# Side-chain swaps in an antibody Fv directed at an Aureispira FeoA-like protein

The surface covered by the binder centred on a short helical stretch of the target, where nonpolar side chains lay among acidic ones, and extended to an adjoining loop and to an arginine from further along the chain. The target was a ferrous iron transporter FeoA-like domain-containing protein from Aureispira, possibly represented here by a single domain. The binder was an antibody Fv of 224 residues. All structures and effects on binding reported here came from computational prediction, not from laboratory measurement.

Target sequence: MVLTDLNVGEKAIIENFNNPQVELVMTDMGCPLGTTIELYHKTLSNGPISIKTASGNLLAIRSNEAKNLTIRKQ

Starting design: VH: EVQLVESGGGLIQPGGSLRLSCAASGLTLSRNSMHWVRQAPGKGLEWVSVLLSSGITVYADSVKGRFTISRNNSKNTLYLQMNSLRAEDTAIYYCARGRNAALSSWGQGTLVTVSS VL: DIQMTQSPSSVSASVGDRVTITCRASQGDPELFAWYQQKPGKAPQLLIYAASNLQSGVPPRFSGSGSGTDFTLTITSLQPEDFASYYCQQLNPYAKQTFGGGTKVEIK

The two are predicted to dock like this:
Amino acid sequence: MVLTDLNVGEKAIIENFNNPQVELVMTDMGCPLGTTIELYHKTLSNGPISIKTASGNLLAIRSNEAKNLTIRKQ
Amino acid sequence: EVQLVESGGGLIQPGGSLRLSCAASGLTLSRNSMHWVRQAPGKGLEWVSVLLSSGITVYADSVKGRFTISRNNSKNTLYLQMNSLRAEDTAIYYCARGRNAALSSWGQGTLVTVSS
Amino acid sequence: DIQMTQSPSSVSASVGDRVTITCRASQGDPELFAWYQQKPGKAPQLLIYAASNLQSGVPPRFSGSGSGTDFTLTITSLQPEDFASYYCQQLNPYAKQTFGGGTKVEIK
């Protein structure tokens, strides 16, 4: 499943990035492969998604970037 | 504190090979995007390559097929293998760590001179 | 690939002057845009990321802005330590980086 499929309050592990630019951006934000994330806020459609990292930081992710994160729900 | 220290620069003839090293402390290479950037004497900055945490590599067109970026995780060291060197590869080579889609930490650089 | 045009290539200015440097990118993304300072004989240092966010330790006289394809770096009161070269940079769609050609700021 991809990050846009996750519901608010659900946790997941990042399994793959489908795009090298997205991997670079997410890694630079502290979310490399194998990172556990929690969906914090989700807009109705095509808007930004907020995730919470294990350290408690909030990150905003654009919808097109979120579609490129393959995740495994916990 | 993040520290990046490049080494392995020197004088080499055209067609030769050289391997640069970047020893890192204060970060784990396998969890970061790591870059090489070069600067020819008196010129501007030119991005060379990135190694992503997944192991995916991307290269500037000017070096693709000749240069290889890699790392040794147990030594926390980044490498740039440079083959088929040309005079236009003469530059100071910097390693850099990515953060926020920018290059947040830089080493001091190592000089590579390609001259007959 | 993104084409990046940085101007001016050099500027002569006095201490206390306002200096503005511009970059035009063929494809602009403020979230992926950065500015660097390089003092003579030293490695570059990050000044600004995401077009307008100051890197930790950067004095507030530096500011960045930009929208669309046009980005600016402004030094509102030039200091002696600001004599350096300045570079813009943007992350490209294929995880490549593009730097501007640079601007050398010199004392008048």

Residues were numbered sequentially along each chain, without an antibody numbering scheme. Binder residues are prefixed VH or VL, and unprefixed residues belong to the target. Each variant was built on and compared with the best design up to that point, termed the reference.

In the starting model, CDR-H2 lay against Pro20, Glu23, Leu24 and Leu33. VH Ser33 and the backbone of CDR-H3 were hydrogen-bonded to Asp28, while VH Arg31 rested on Pro32. CDR-L3 touched Pro20, Gln21 and Leu24, and VL Asp29 formed a salt bridge with Arg62.

## 1. VH p.Gly98Phe + VL p.Asp29Phe

The swaps VH p.Gly98Phe + VL p.Asp29Phe greatly weakened predicted affinity for the target. In the reference, VH Gly98 of CDR-H3 only grazed Asp28, and VL Asp29 of CDR-L1 paired with Arg62. The variant could not be placed on the target with confidence, so its contacts were unknown. A ring in place of glycine may have crowded CDR-H3, and phenylalanine could not supply the charge for the salt bridge, but the pairing left the share of each swap unresolved. The starting design remained the reference.

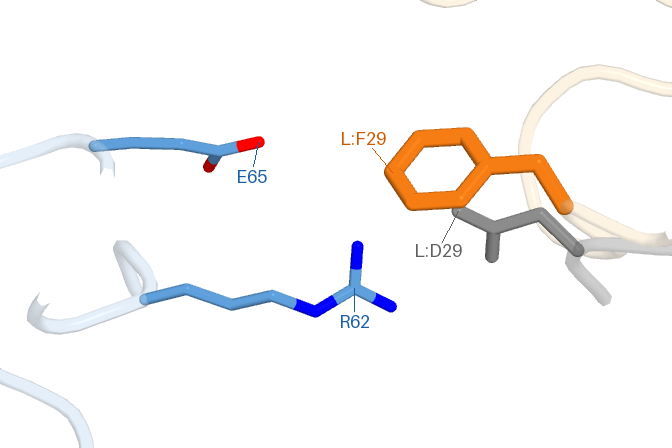
The VL p.Asp29Phe swap near Arg62 and Glu65, with the old side chain in gray, the new one in orange and target residues in blue. In every panel, a dashed line is a polar contact in that particular model; the text follows the consensus of the predictions, so the two can differ.

## 2. VH p.Arg99Tyr

As a variant of the reference, VH p.Arg99Tyr was predicted to bind about equally well. This CDR-H3 residue reached Asp28 through its backbone, and tyrosine kept that hydrogen bond, which probably explained why so different a side chain was tolerated. The bond from VH Ser53 to Glu23 disappeared without evident cost. The swap was not retained.

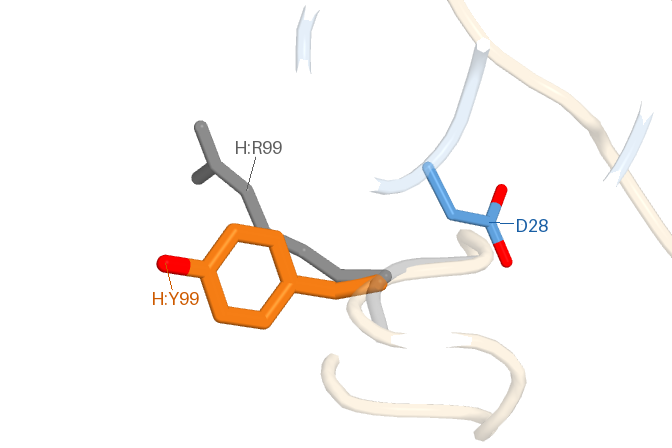
The VH p.Arg99Tyr swap, shown with Asp28.

## 3. VH p.Arg31Tyr + VL p.Leu91Tyr

In silico, VH p.Arg31Tyr + VL p.Leu91Tyr lowered affinity sharply. VH Arg31 of CDR-H1 had lain against Pro32, and VL Leu91 of CDR-L3 against Gln21 and Leu24. With tyrosine at both sites, no reliable binding arrangement emerged. A broad, rigid ring may have fitted poorly where a flexible or smaller side chain had sat, although either swap could have been responsible. Both were discarded.

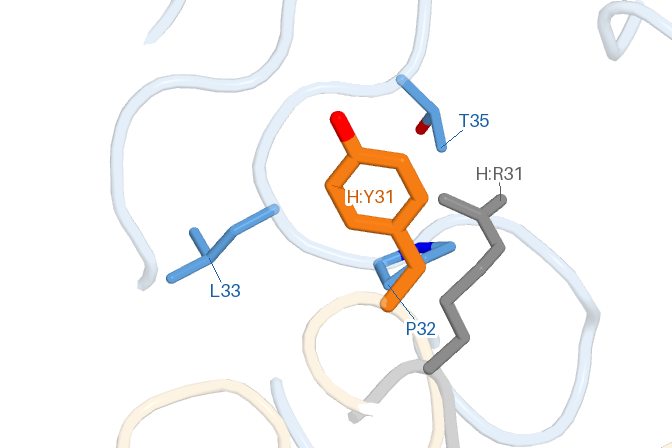
The VH p.Arg31Tyr swap beside Pro32, Leu33 and Thr35.

## 4. VH p.Ala101Ile

For this binder, VH p.Ala101Ile was predicted to help binding. The alanine, in CDR-H3, had contributed a backbone hydrogen bond to Asp28, whereas the isoleucine packed against Val25. Elsewhere, VH Ile56 gained contact with Pro20 and VL Ala95 with Leu24.

The backbone bonds to Asp28 from VH positions 99 and 101 were absent from this model. The gain therefore suggested that covering nonpolar surface on the helix, which a methyl group could not reach, more than compensated for them. This variant became the reference.

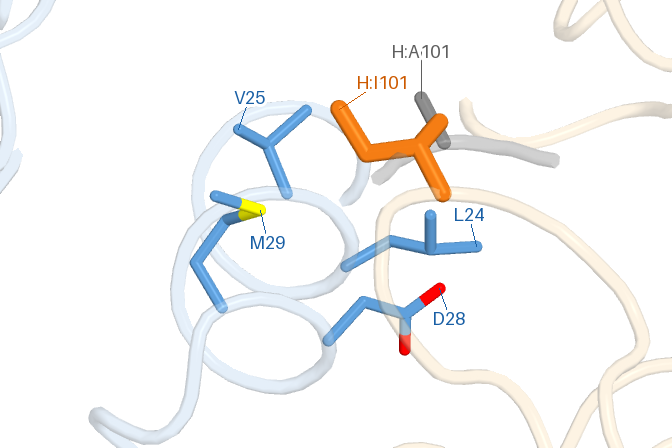
The VH p.Ala101Ile swap among Leu24, Val25, Asp28 and Met29.

## 5. VH p.Ile101Leu

The computed effect of VH p.Ile101Leu on binding was strongly detrimental. Isoleucine had rested on Val25, but its isomer yielded no dependable model of the complex. Since the two residues are alike in size and hydrophobicity, shape was the likely cause. Isoleucine branches at the β-carbon, whereas leucine branches one carbon further out, where the site may have lacked room. Isoleucine was kept.

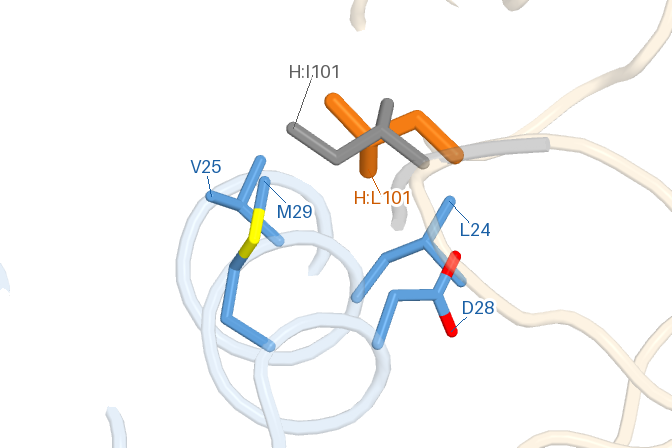
The VH p.Ile101Leu swap, with Leu24, Val25, Asp28 and Met29 drawn.

## 6. VH p.Ser53Phe

Put simply, VH p.Ser53Phe was predicted to make the binder hold the target far less tightly. The serine, in CDR-H2, had been hydrogen-bonded to Glu23, and the variant's position on the target was uncertain. Loss of that bond alone seemed an insufficient explanation, since variant 2 had also lacked it. More plausibly, a large nonpolar ring could not be accommodated beside the glutamate and the neighbouring loop. The reference was unchanged.

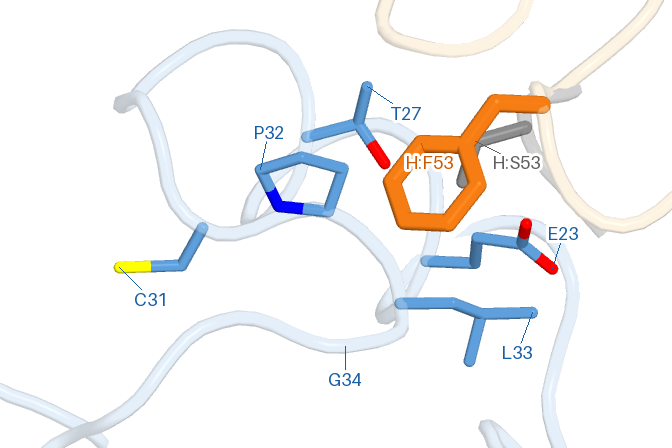
The VH p.Ser53Phe variant laid onto the earlier design's pose, near Glu23, Thr27 and the stretch from Cys31 to Gly34.

## 7. VL p.Glu31Arg

The swap VL p.Glu31Arg improved predicted affinity for the target. The glutamate, in CDR-L1, had made no persistent contact. Arginine formed a salt bridge with Glu65 and packed against Arg62, despite bringing two positive charges close together, while VL Ala95 lost its contact with Leu24. The benefit could have come from the new contacts or from removing a negative charge near Glu65, and this comparison could not separate the two. The variant was adopted as the reference.

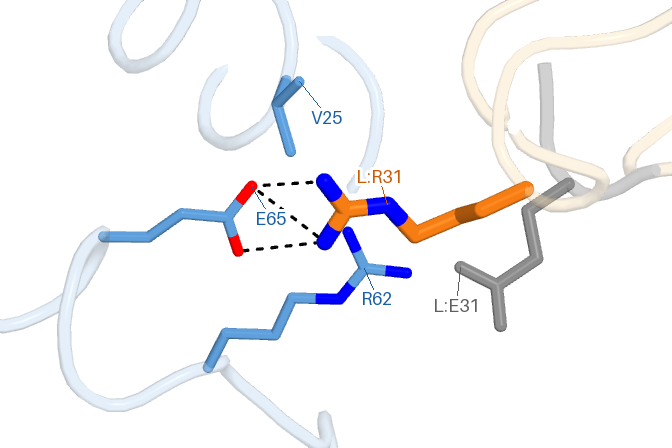
The VL p.Glu31Arg swap with Val25, Arg62 and Glu65.

## 8. VH p.Ile101His

As a variant of the new reference, VH p.Ile101His was a much weaker binder in the prediction. In that reference, VH Ile101 packed against both Val25 and Met29, and its backbone bond to Asp28 had returned. Histidine gave no trustworthy pose. Its flat, polar ring was presumably a poor match for this nonpolar patch and, like leucine, carried its bulk beyond the β-carbon. The swap was rejected.

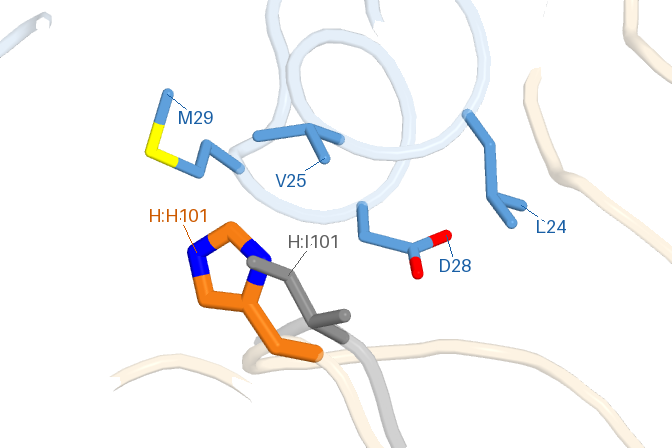
The VH p.Ile101His swap facing Leu24, Val25, Asp28 and Met29.

## 9. VL p.Arg31Asn

In silico, VL p.Arg31Asn left affinity essentially unaltered. Asparagine made no lasting contact with the target, so the salt bridge to Glu65 and the packing on Arg62 were lost, as was the close approach of like charges. VL Ala95 regained Leu24.

That a neutral residue did about as well suggested that variant 7 had owed much to the removal of glutamate. The arginine's attraction to Glu65 may have been partly offset by repulsion from Arg62. Arginine stayed in the reference.

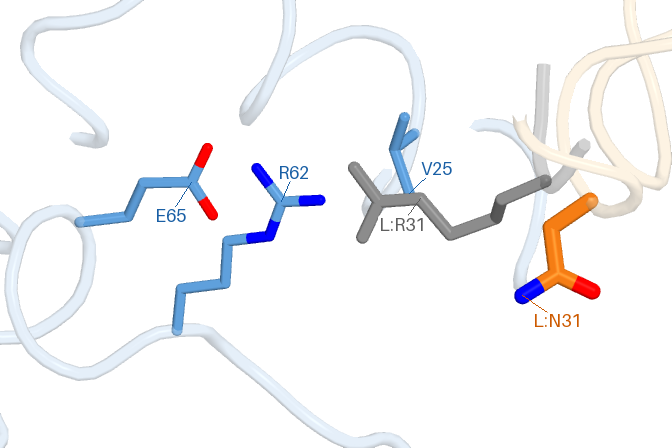
The VL p.Arg31Asn swap, shown with Val25, Arg62 and Glu65.

## 10. VH p.Leu52Lys

For this binder, VH p.Leu52Lys was expected to hinder binding severely. The leucine of CDR-H2 had been nestled against Pro20, Glu23 and Leu24, and the lysine variant did not settle into a credible complex. Although Glu23 offered an opposite charge, lysine probably sacrificed the leucine's close fit and placed a charged group against largely nonpolar surface. Leucine was retained.

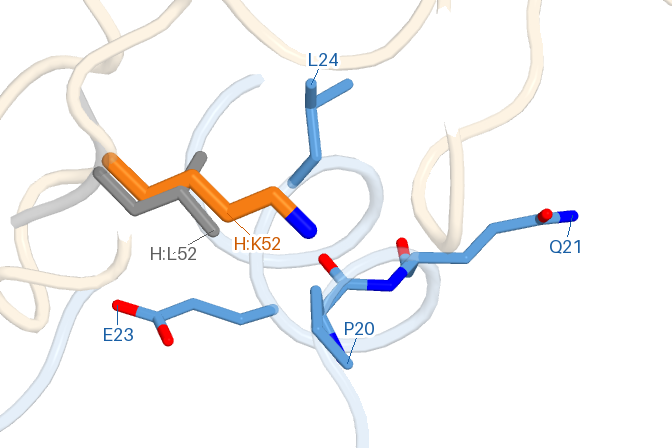
The VH p.Leu52Lys variant superimposed on the earlier design's pose, with Pro20, Gln21, Glu23 and Leu24.

## 11. VH p.Leu52Ile + VL p.Asp29Glu

The modelled effect of VH p.Leu52Ile + VL p.Asp29Glu on binding was detrimental. VH Ile52 still met Glu23 and Leu24 but no longer reached Pro20. VL Glu29 preserved the salt bridge with Arg62, and VH Ser53 gained a hydrogen bond to Thr27. The lost packing on Pro20 offered one explanation, but the longer acidic side chain might also have carried a cost, and neither swap was tested alone. Neither was carried forward.

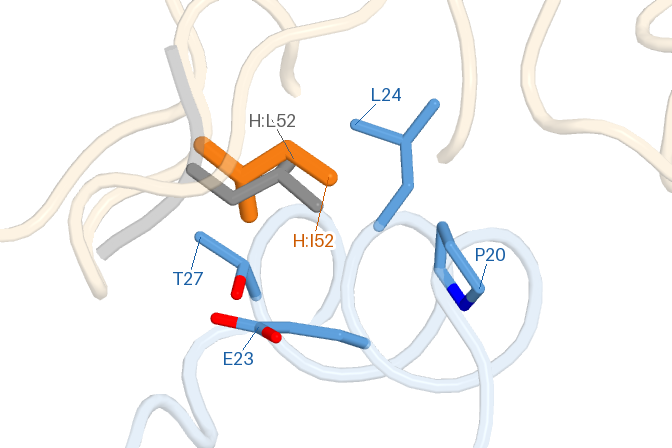
The VH p.Leu52Ile swap against Pro20, Glu23, Leu24 and Thr27.

## 12. VH p.Gly98Ala

Put simply, VH p.Gly98Ala made the modelled binder adhere much less tightly. Alanine, like glycine, only brushed Asp28, and the contact changes lay elsewhere. VH Ser54 lost its packing on Leu33, VH Ile101 its backbone bond to Asp28, and VL Arg31 its packing on Arg62.

Such scattered losses from one added methyl group suggested that glycine permitted a backbone conformation or close fit that seated the whole Fv. This reading was also consistent with variant 1. Glycine was kept.

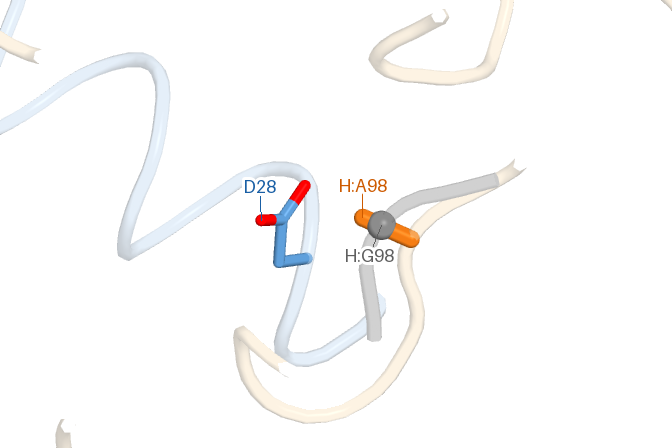
The VH p.Gly98Ala swap next to Asp28.

## 13. VH p.Asn100Thr + VH p.Ile101Met

The swaps VH p.Asn100Thr + VH p.Ile101Met markedly weakened predicted affinity. In the reference, VH Asn100 shared a backbone-to-backbone hydrogen bond with Asp28, while VH Ile101 bonded to the same residue and covered Val25 and Met29. No convincing placement was obtained for the variant. Methionine lacked isoleucine's compact branching, and threonine may have altered the loop's backbone, but their effects could not be distinguished. The reference stood.

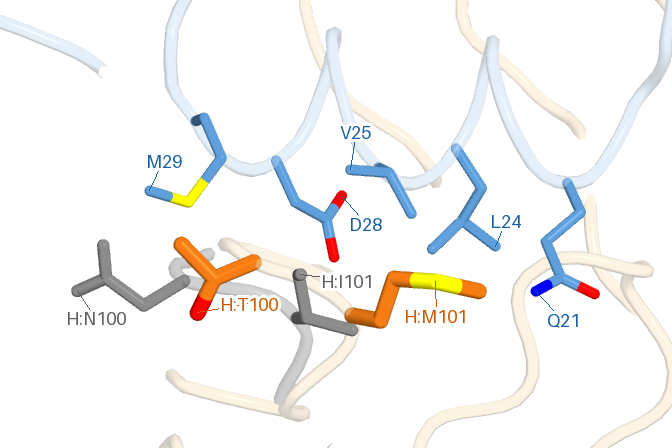
The VH p.Asn100Thr + VH p.Ile101Met variant laid onto the earlier design's pose, with Gln21, Leu24, Val25, Asp28 and Met29.

## 14. VL p.Asp29Tyr

Relative to the reference, VL p.Asp29Tyr was computed to be a far weaker binder. The salt bridge with Arg62 vanished, tyrosine found no stable contact in its place, and VL Arg31 ceased to pack on Arg62. The aspartate may thus have both anchored CDR-L1 and eased the approach of the two arginines. The result also showed that an aromatic residue here could be costly by itself, as may have happened in variant 1. Aspartate was retained.

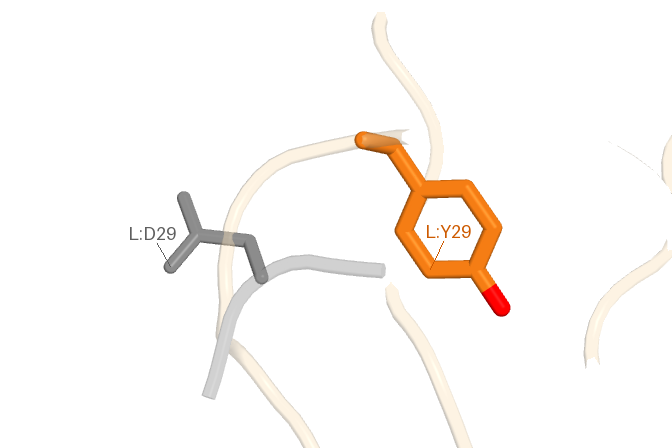
The VL p.Asp29Tyr swap, with the old binder laid onto the new pose and no target residue close enough to be drawn.

## 15. VH p.Leu29Val + VL p.Tyr94Ser

In silico, VH p.Leu29Val + VL p.Tyr94Ser raised affinity for the target. Neither position, in CDR-H1 and CDR-L3 respectively, made steady contact with the target before or after the swaps. The only contact gained was between VL Ala95 and Gln21. Smaller side chains may have let the loops settle more favorably, but the contacts did not establish a cause or single out either swap. Both entered the reference.

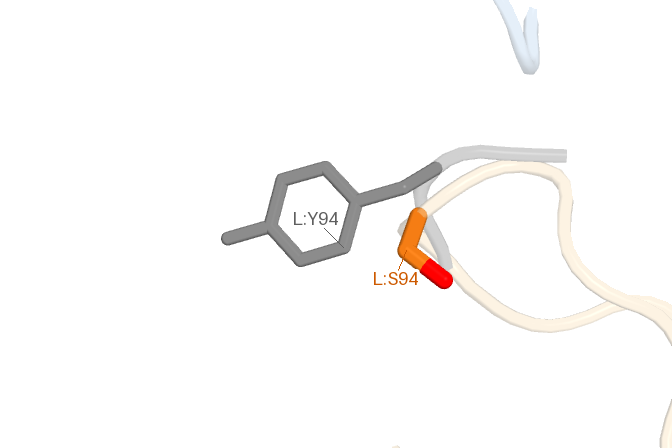
The VL p.Tyr94Ser swap, with no target residue near enough to be shown.

## The resulting design and the preferences of the target

Variant 15 was the best design overall, with a confidently modelled interface and far better predicted binding than the starting design. It carried VH p.Leu29Val + VH p.Ala101Ile + VL p.Glu31Arg + VL p.Tyr94Ser.

Final design: VH: EVQLVESGGGLIQPGGSLRLSCAASGLTVSRNSMHWVRQAPGKGLEWVSVLLSSGITVYADSVKGRFTISRNNSKNTLYLQMNSLRAEDTAIYYCARGRNIALSSWGQGTLVTVSS VL: DIQMTQSPSSVSASVGDRVTITCRASQGDPRLFAWYQQKPGKAPQLLIYAASNLQSGVPPRFSGSGSGTDFTLTITSLQPEDFASYYCQQLNPSAKQTFGGGTKVEIK

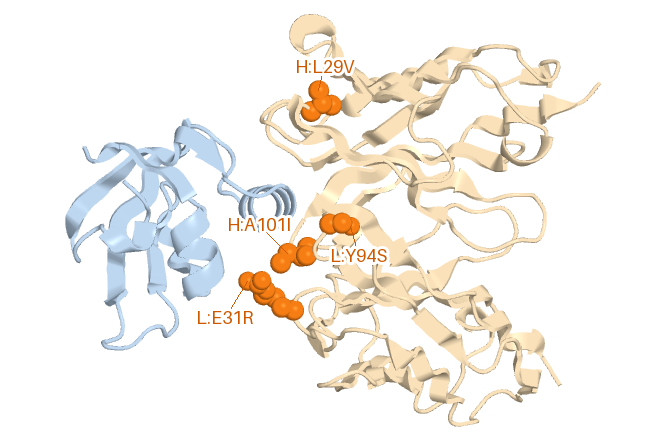
The whole final complex, with the target in pale blue, the binder in pale orange and side chains that differ from the start as orange spheres.

The predictions favored closely fitted aliphatic side chains over the nonpolar face of the helix. Isoleucine was preferred at VH 101, against Val25 and Met29, and leucine at VH 52, against Pro20, Glu23 and Leu24. VH Val50, VH Ile56, VL Leu91 and VL Ala95 completed this cover. Exact shape appeared to matter, since even leucine was a poor substitute at VH 101.

The helix's acidic residues were met by small hydroxyl side chains and by backbone groups. VH Ser53 and VH Ser54 engaged Glu23, while VH Ser33 and the backbone of VH Asn100 and VH Ile101 engaged Asp28, with glycine favored at VH 98. At the margin, the models favored aspartate at VL 29, opposite Arg62, and arginine or asparagine over glutamate at VL 31, near Glu65. VH position 99 tolerated tyrosine, and the smaller pair of VH Val29 and VL Ser94 was preferred despite lacking direct contacts.

The predictions argued against adding a side chain at VH 98, bulk at VH 53, lysine at VH 52, leucine or histidine at VH 101, and an aromatic ring in place of the acid at VL 29.